Target, UPF0301 protein BT_1078 (bacterial; possibly a single domain): MNIDSDIFKIQSNNVLPSRGKILISEPFLRDATFGRSVVLLIDHTEEGSMGLIINKQLPIFVNDIIKEFKYIENIPLYKGGPIATDTLFYLHTLADIPGAIPISKGLYLNGDFDEIKKYILQGNKVDRYIRFFLGYSGWESEQLSTELKENTWLVSKEENAYLMNGDTKDMWKQALEKLGSKYETWSRFPQVPTFN

Starting nanobody: QVQLVESGGGLVQAGGSLRLSCTASGRTSSIMTSAWFRQAPGKEREFLATVNWSDGATYYMDSVKGRFTISRDKGKNTVYLQMDSLKPEDTAVYYCTATLLFNINNQYWGQGTQVTVSS

Modelled complex:
């Protein structure tokens, strides 16, 4: 009897990347930044891809860098990636934000930050409406396609309710479980510590 | 390293339509998004709409939703603004912009094209 080794084989799901889809790291990736990450693609072109890691919360809040928010309930801040880590990115579902970039239906990136601040300072709900990130993730030209061939990532499309959920602790596991029983098995593997 | 040239502006009567074009040259394969802005005399520049080049996804300000349509043709390196049901209040210089992948905080701007809507 040959043991079917498919459940242990780390293999990409052959879904093509595009803006608004997520990348889900394979369970044994030993990268300090991308290990067990979920990355939202904000664009994918022949010149490369940009993404935001959406499940890696920083130990500081937006309130620590935007002093106008001193008296606002703490707003979580995430590491979007290792590039331009001094630059704030914001993912949101708000209408009428000048210059916002469409990511998918009902989901937008950036736009006029004064309008974002006004929305928050007026006492409007932030959780599930706006998420903040420092830095972004980048792939040059053919780099993402190469990583897919090397089985580094699964690709999936998720609803805005998942992407904008402030409870990010289990996002990687949840994304795998939604893809089916093979990938659900991967979500139960123990995580190996990474070294810097 | 991207140049943008608007065209299609002119004089039109209220209720009429115009289609603006913005042709890109240079490093056009790096364009992530294009947008349209306008500036009326004595007013601040106003954002109207954005289109993503990869799949044509759009975002509109409520003030123009339903009357204006942004689109793009990757084969011609051109973005369009179809303006319908024009009003005298739409009189402005119209500018197209482009934003490049990996440099989304910097925009390239065209010279603008005048649109005048007569009553």
């Amino acid at each position: 009897m040959n043991i079917d080794s498919d459940i242990f084989k780390i293999q990409s799901n052959n879904v093509l990347p595009s803006r608004g889809k997520i990348l889900i790291s394979e369970p044994f990736l030993r990268d300090a930044t991308f290990g067990r990450s979920v990355v939202l693609l904000i664009d994918h072109t022949e010149e490369g891809s940009m993404g935001l890691i959406i499940n890696k919360q920083l130990p500081i809040f937006v309130n620590d860098i935007i002093k106008e928010f001193k008296y606002i309930e703490n707003i979580p801040l995430y590491k979007g990636g290792p590039i331009a880590t001094d630059t704030l990115f914001y993912l949101h579902t708000l209408a009428d934000i000048p210059g916002a970039i469409p990511i998918s239906k009902g989901l937008y990136l950036n736009g006029d930050f004064d309008e974002i601040k006004k929305y928050i300072l007026q006492g409007n709900k932030v959780d599930r409406y706006i998420r903040f990130f420092l830095g972004y993730s980048g792939w040059e030209s053919e780099q993402l396609s190469t990583e897919l061939k090397e089985n580094t990532w699964l690709v999936s499309k998720e609803e805005n309710a998942y992407l904008m959920n402030g409870d990010t602790k289990d996002m990687w596991k949840q994304a795998l479980e939604k893809l089916g029983s093979k990938y659900e098995t991967w979500s139960r593997f123990p995580q190996v510590p990474t070294f810097n | 390293q991207v140049q943008l040239v608007e065209s299609g502006g002119g004089l039109v009567q209220a209720g009429g339509s115009l289609r603006l074009s913005c042709t890109a040259s240079g490093r056009t394969s790096s364009i992530m998004t294009s947008a349209w802005f306008r500036q009326a005399p004595g007013k601040e520049r106003e954002f109207l709409a954005t289109v993503n080049w990869s799949d044509g996804a759009t975002y509109y300000m409520d003030s123009v939703k339903g009357r204006f349509t942004i689109s793009r043709d990757k084969g011609k390196n051109t973005v369009y603004l179809q303006m319908d049901s024009l009003k005298p209040e739409d009189t402005a210089v119209y500018y197209c912009t482009a934003t490049l992948l990996f440099n989304i905080n910097n925009q390239y701007w065209g010279q603008g094209t005048q649109v005048t809507v007569s009553s």

The site comprised target strands bearing D43, M50, F89, I101 and P102, together with loops carrying R19, E47, A95 to G99, and Y136. Initially, the nanobody's CDR1 lay against E47, D43 and I101, its CDR2 spanned R19, D43 and P102, and its CDR3 covered a largely nonpolar patch around M50. Numbering is sequential along each chain, and all mutations were in the binder. Structures and outcomes were computed rather than measured, with each change judged from the predicted interface. Every variant was built on and compared with the incumbent, the best design so far.

## Variant 1

R27->Q came out far behind in the prediction. Binder R27, in CDR1, had formed a salt bridge with target E47. Neutral glutamine cannot reproduce that charge pairing, a possible cause, although the variant could not be reliably placed on the target.

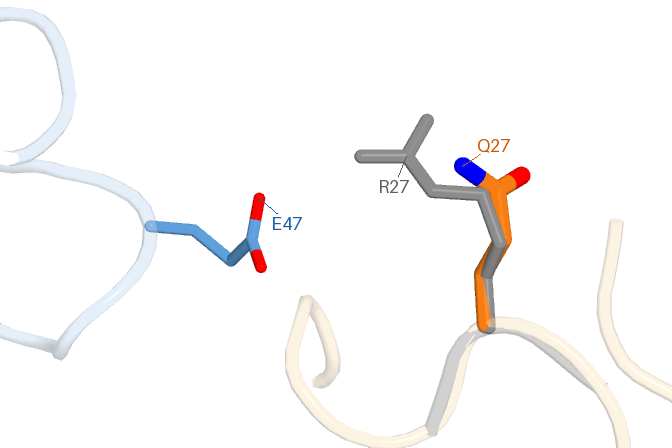
R27->Q overlaid on the earlier pose near target E47, with the old side chain gray, the new one orange and target residues blue. These views use one predicted model apiece and draw its polar contacts as dashes; a bond that most other predictions lack is treated as absent in the text.

## Variant 2

S54->G + N105->A ranked far worse. CDR2's S54 had hydrogen-bonded to target D43, while CDR3's N105 only grazed target T87 and N110. Both mutations removed polar groups, but without a dependable model of the complex neither could be singled out.

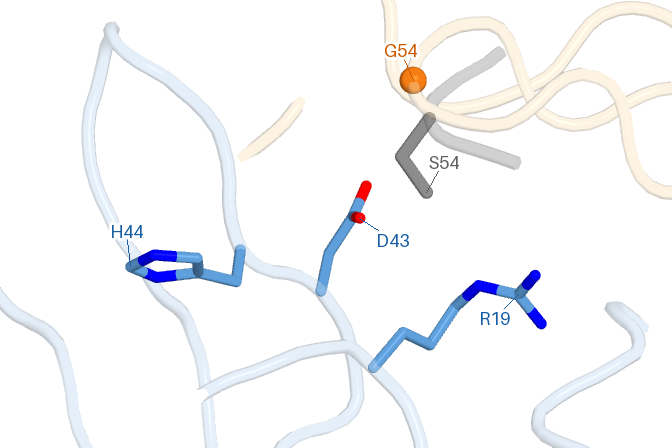
S54->G beside target R19, D43 and H44.

## Variant 3

T50->F + N52->E was predicted to be highly damaging. These CDR2 residues had rested against target P102 and R19, respectively. Glutamate could in principle pair with R19, whereas phenylalanine may have been too bulky beside P102; the binding mode was too uncertain to tell.

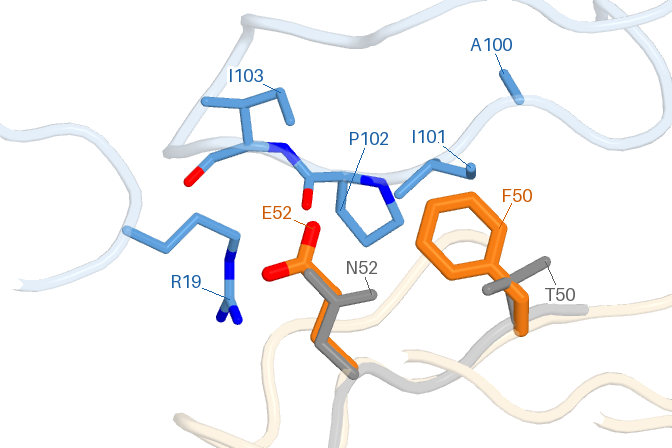
T50->F and N52->E overlaid on the earlier pose near target R19 and P102.

## Variant 4

With L101->I + I104->L, the modelled interface deteriorated sharply. In CDR3, L101 had contacted target E47, G48 and M50, and I104 had met M50 and F89. No reliable pose emerged. Both mutations preserved size and hydrophobicity, suggesting that branching mattered at one or both positions.

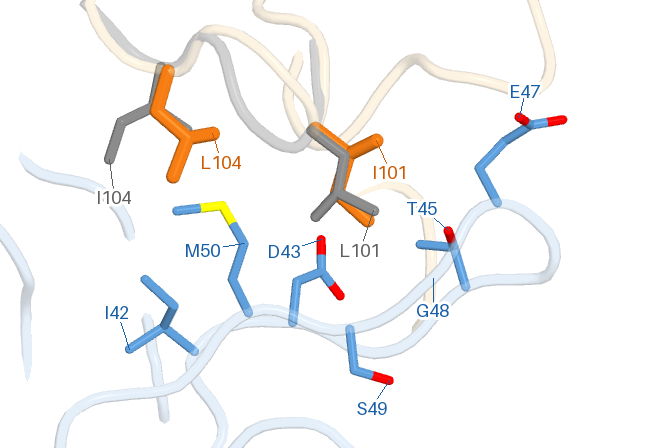
L101->I and I104->L overlaid on the earlier pose near target E47, G48 and M50.

## Variant 5

S54->T was predicted to diminish binding greatly. Threonine retains the hydroxyl with which serine bonded to target D43, but adds a methyl group. That group may have been awkward in this version of CDR2, though no trustworthy pose was available to show it.

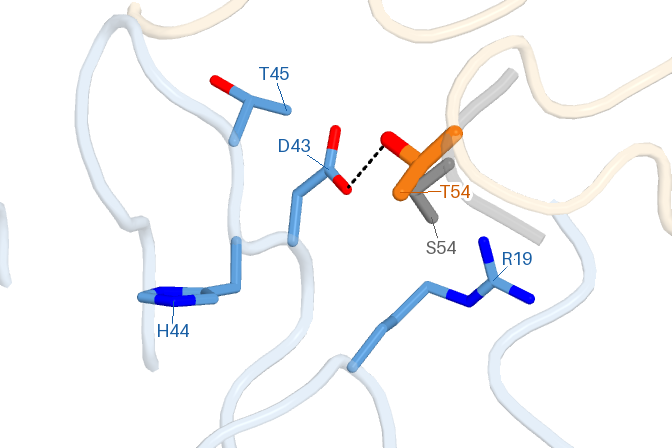
S54->T beside target R19, D43, H44 and T45.

## Variant 6

R27->L + N52->H + Y59->Q + L101->K ranked worse. Binder H52 gained a hydrogen bond to target R19, and K101 made a salt bridge with D43 and hydrogen bonds to T45 and the G48 backbone. However, binder L27 and S29 no longer engaged target E47, and S54 lost its bond to D43. In CDR2, Q59 exchanged tyrosine's bonds to the target D96 and I97 backbone for one to A95, and of the ring's broad packing kept only Y108. The losses apparently outweighed the gains.

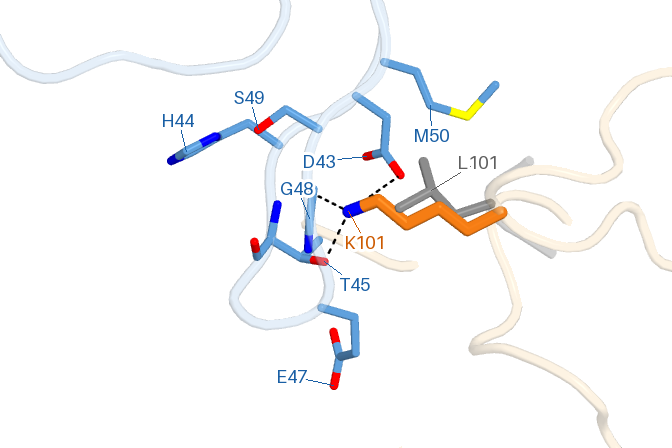
L101->K among target D43, T45, G48 and M50.

## Variant 7

S30->N + S54->G + Y59->S + I104->L fell far behind in the prediction, with no credible placement. CDR1's S30 had only brushed target E47. The other mutations removed the hydroxyl facing target D43, deleted the ring lying against P102 and Y108, and reshaped the side chain at M50 and F89. Any of these could have contributed.

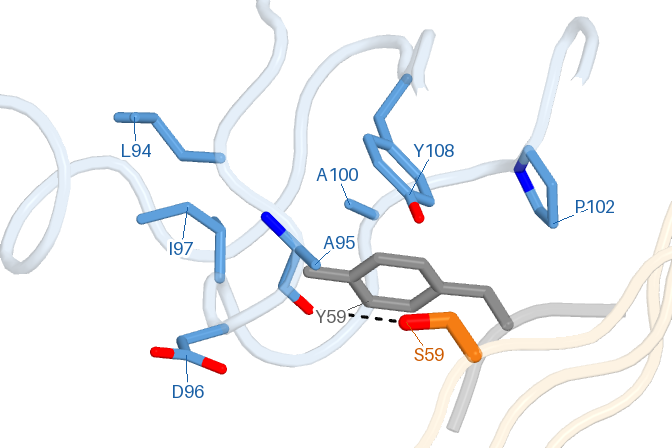
Y59->S near target D96, I97, P102 and Y108.

## Variant 8

N52->H + S54->T + A57->E + I104->V came out ahead in the prediction and became the incumbent. Binder H52 hydrogen-bonded to target R19 and the P102 backbone, and E57 turned a marginal CDR2 contact into a salt bridge with R19. V104 kept target M50 and F89 and added I101, while binder N105 gained a hydrogen bond to N110.

There were losses too: binder T54 only skimmed target D43, Y59 and D62 gave up hydrogen bonds to D96, and Y59 left A100. Fuller engagement of R19 plausibly helped, but no mutation could be credited individually. Notably, S54->T was accommodated here despite its poor showing alone.

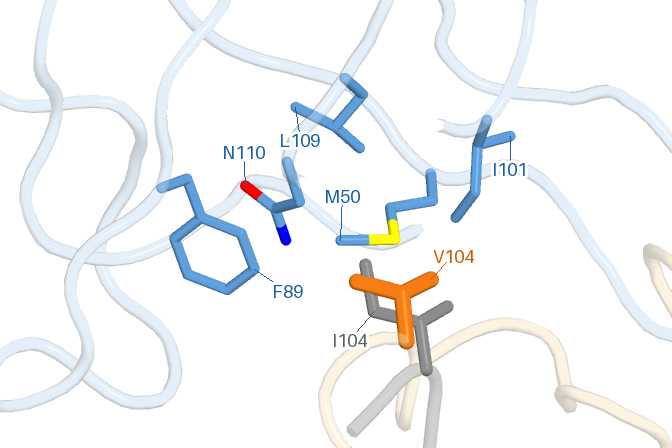
I104->V against target M50, F89 and I101.

## Variant 9

Y59->H + L101->K was predicted to diminish binding. Binder H59 retained tyrosine's contacts with target P102, Y108 and the A95 backbone. K101 again bonded to target D43, T45 and G48, replacing leucine's packing against E47 and G48. The cost of stripping water from lysine may have offset its new bonds, although this mutation was never tested alone.

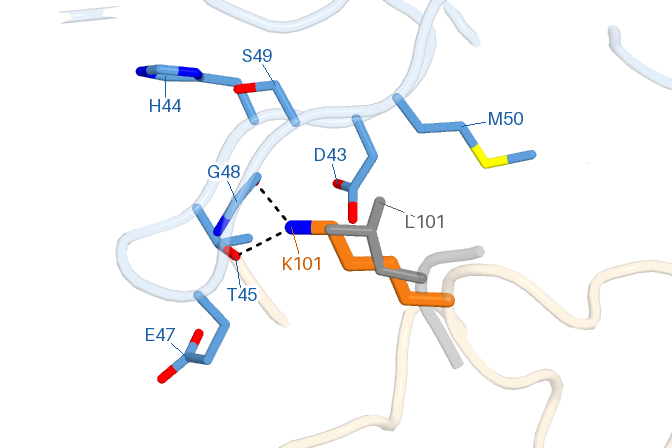
L101->K near target D43, T45, E47 and G48.

## Variant 10

M32->L improved the modelled interface and was carried forward. This CDR1 position touched target D43 and I101 both before and after, so the contacts did not explain the gain. Leucine, being less flexible, may have filled the space at a lower entropic cost.

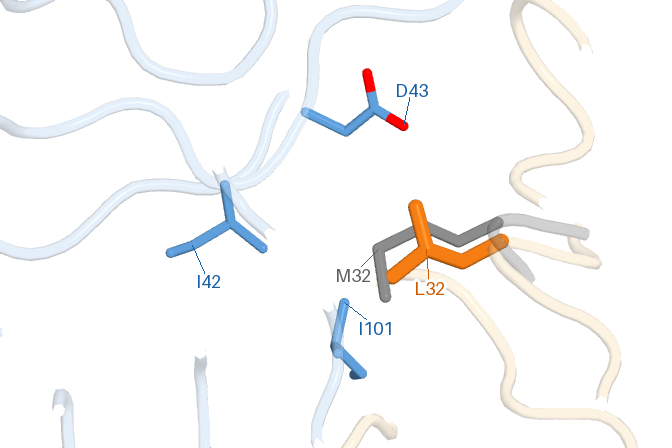
M32->L beside target I42, D43 and I101.

## Variant 11

T33->H + T50->F + H52->Y + Y59->A ranked far worse and could not be positioned with confidence. CDR1's T33 had been only marginally in contact with target I101, but the other three residues surrounded target P102. Enlarging two while truncating the third probably spoiled that fit, and may have cost H52's hydrogen bonds.

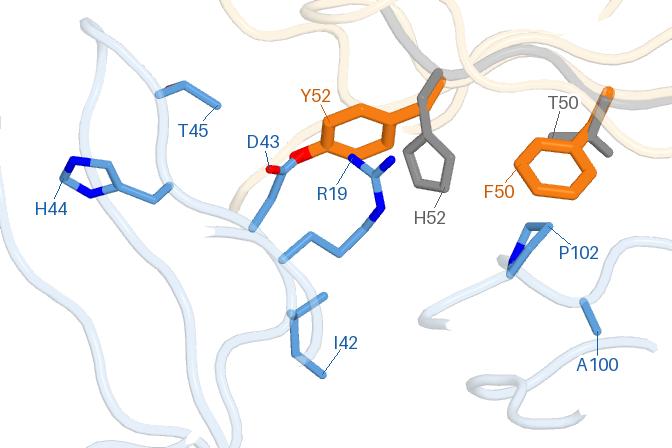
T50->F and H52->Y overlaid on the earlier pose near target R19 and P102.

## Variant 12

H52->N + T54->S was predicted to be severely damaging, although it merely restored two starting residues. In the incumbent, H52 bonded to target R19 and the P102 backbone, and T54 now bonded to D43. The variant's pose was unresolved, but the result suggested that the preferred CDR2 residues depended on the surrounding sequence.

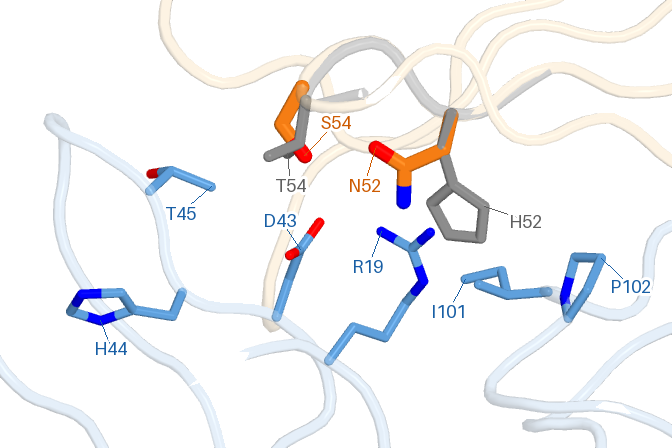
H52->N and T54->S overlaid on the earlier pose near target R19, D43 and P102.

## Variant 13

N103->D + Q107->M was predicted to be advantageous and gave the next incumbent. In CDR3, position 103 had no consistent target contact with either residue, and position 107 remained at the fringe of target G99. The contacts offered no explanation; an indirect effect on loop shape was possible.

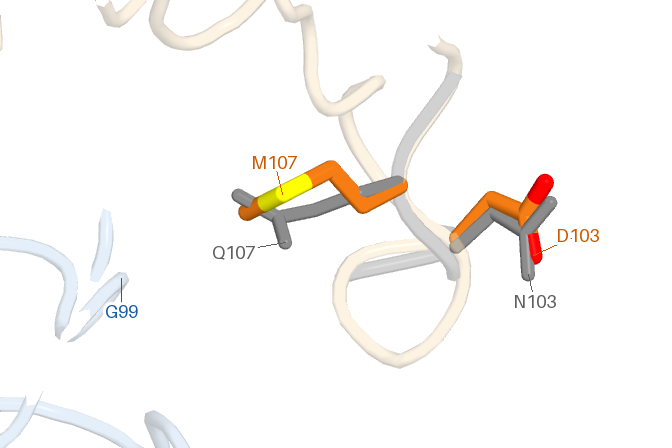
N103->D and Q107->M, with target G99.

## Variant 14

S30->T was predicted to be tolerated, ranking about level with the incumbent, and was not retained. Both residues made only glancing contact with target E47, so the added methyl probably had little to act on.

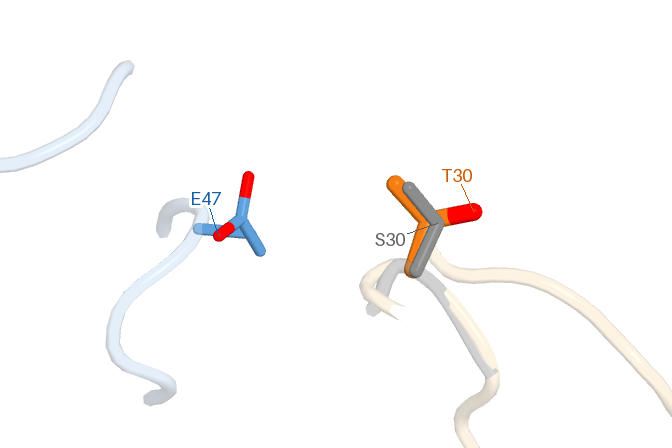
S30->T near target E47.

## Variant 15

S30->R + L32->I left the modelled interface about as good as before, and the incumbent stayed. Binder R30 formed salt bridges with target E47 and E140, but I32 lost target I101. Binder T54 also lost its bond to D43, and framework M61 its contact with D96. Gains and losses may have cancelled.

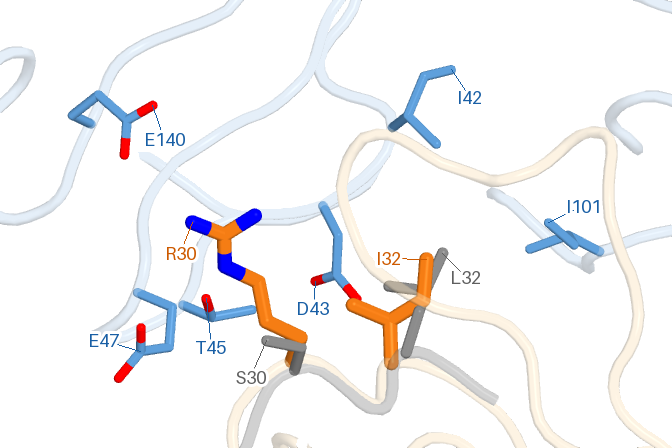
S30->R and L32->I near target D43, E47, I101 and E140.

## Variant 16

S30->L + T50->K came out far behind in the prediction. Binder L30 leaned on target E47, while K50 kept P102, reached Y108 and hydrogen-bonded to the A100 backbone. Further packing appeared at target P98, I101 and L109, but binder H52 lost its bond to P102, F47 left G99, and N105 left F89. As with phenylalanine, a large residue at position 50 may have disturbed its neighbors, though it was not tested in isolation.

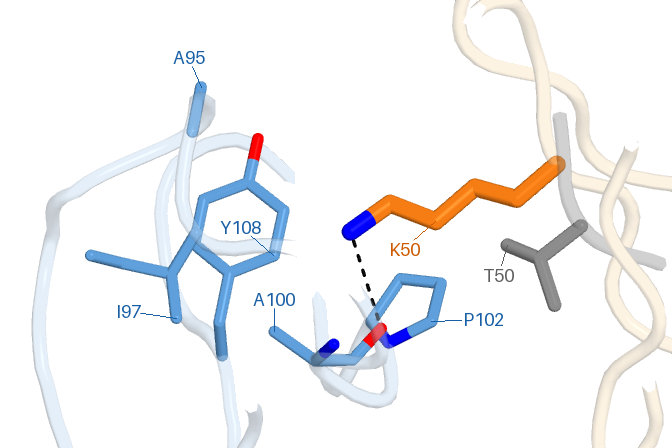
T50->K near target A100, P102 and Y108.

## Final design and target preferences

The best design overall was variant 13: QVQLVESGGGLVQAGGSLRLSCTASGRTSSILTSAWFRQAPGKEREFLATVHWTDGETYYMDSVKGRFTISRDKGKNTVYLQMDSLKPEDTAVYYCTATLLFDVNNMYWGQGTQVTVSS

It carried M32->L + N52->H + S54->T + A57->E + N103->D + I104->V + Q107->M, ranked far better than the start, and had a confidently predicted interface.

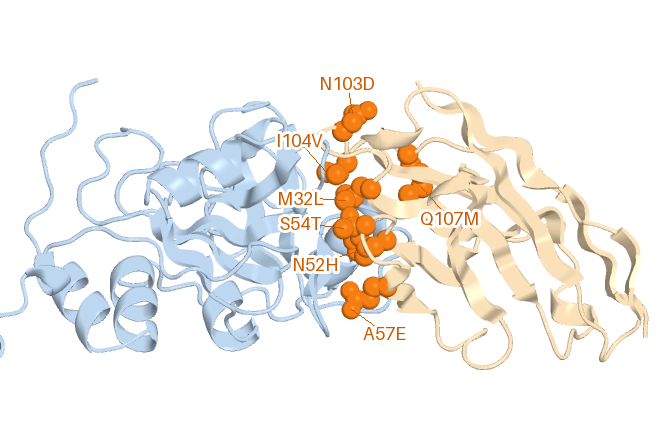
The final complex, with the target pale blue, the binder pale orange and side chains differing from the start as orange spheres.

The predictions favored a polar CDR2, with H52 hydrogen-bonding to target R19 and the P102 backbone, acidic D55 and E57 pairing with R19, and the T54 hydroxyl meeting D43. These residues appeared to work as a set. Target P102 was best flanked by a small T50 and an aromatic Y59, which also reached Y108 and the A95 backbone.

Elsewhere, the predictions favored closely fitted nonpolar side chains: L32 at target D43 and I101, L101 at E47 and G48, F102 across G48 to M50 and Y136, and V104 at M50, F89 and I101. Binder N105 added a hydrogen bond to the L88 backbone. R27 appeared worth retaining, although its salt bridge was absent from the final interface.

The predictions disfavored designs with large residues at binder position 50, lysine at 101, leucine at 104 or a replacement for Y59, though each was tested only alongside other mutations. Additional salt bridges brought no predicted benefit in variants that also gave up existing packing.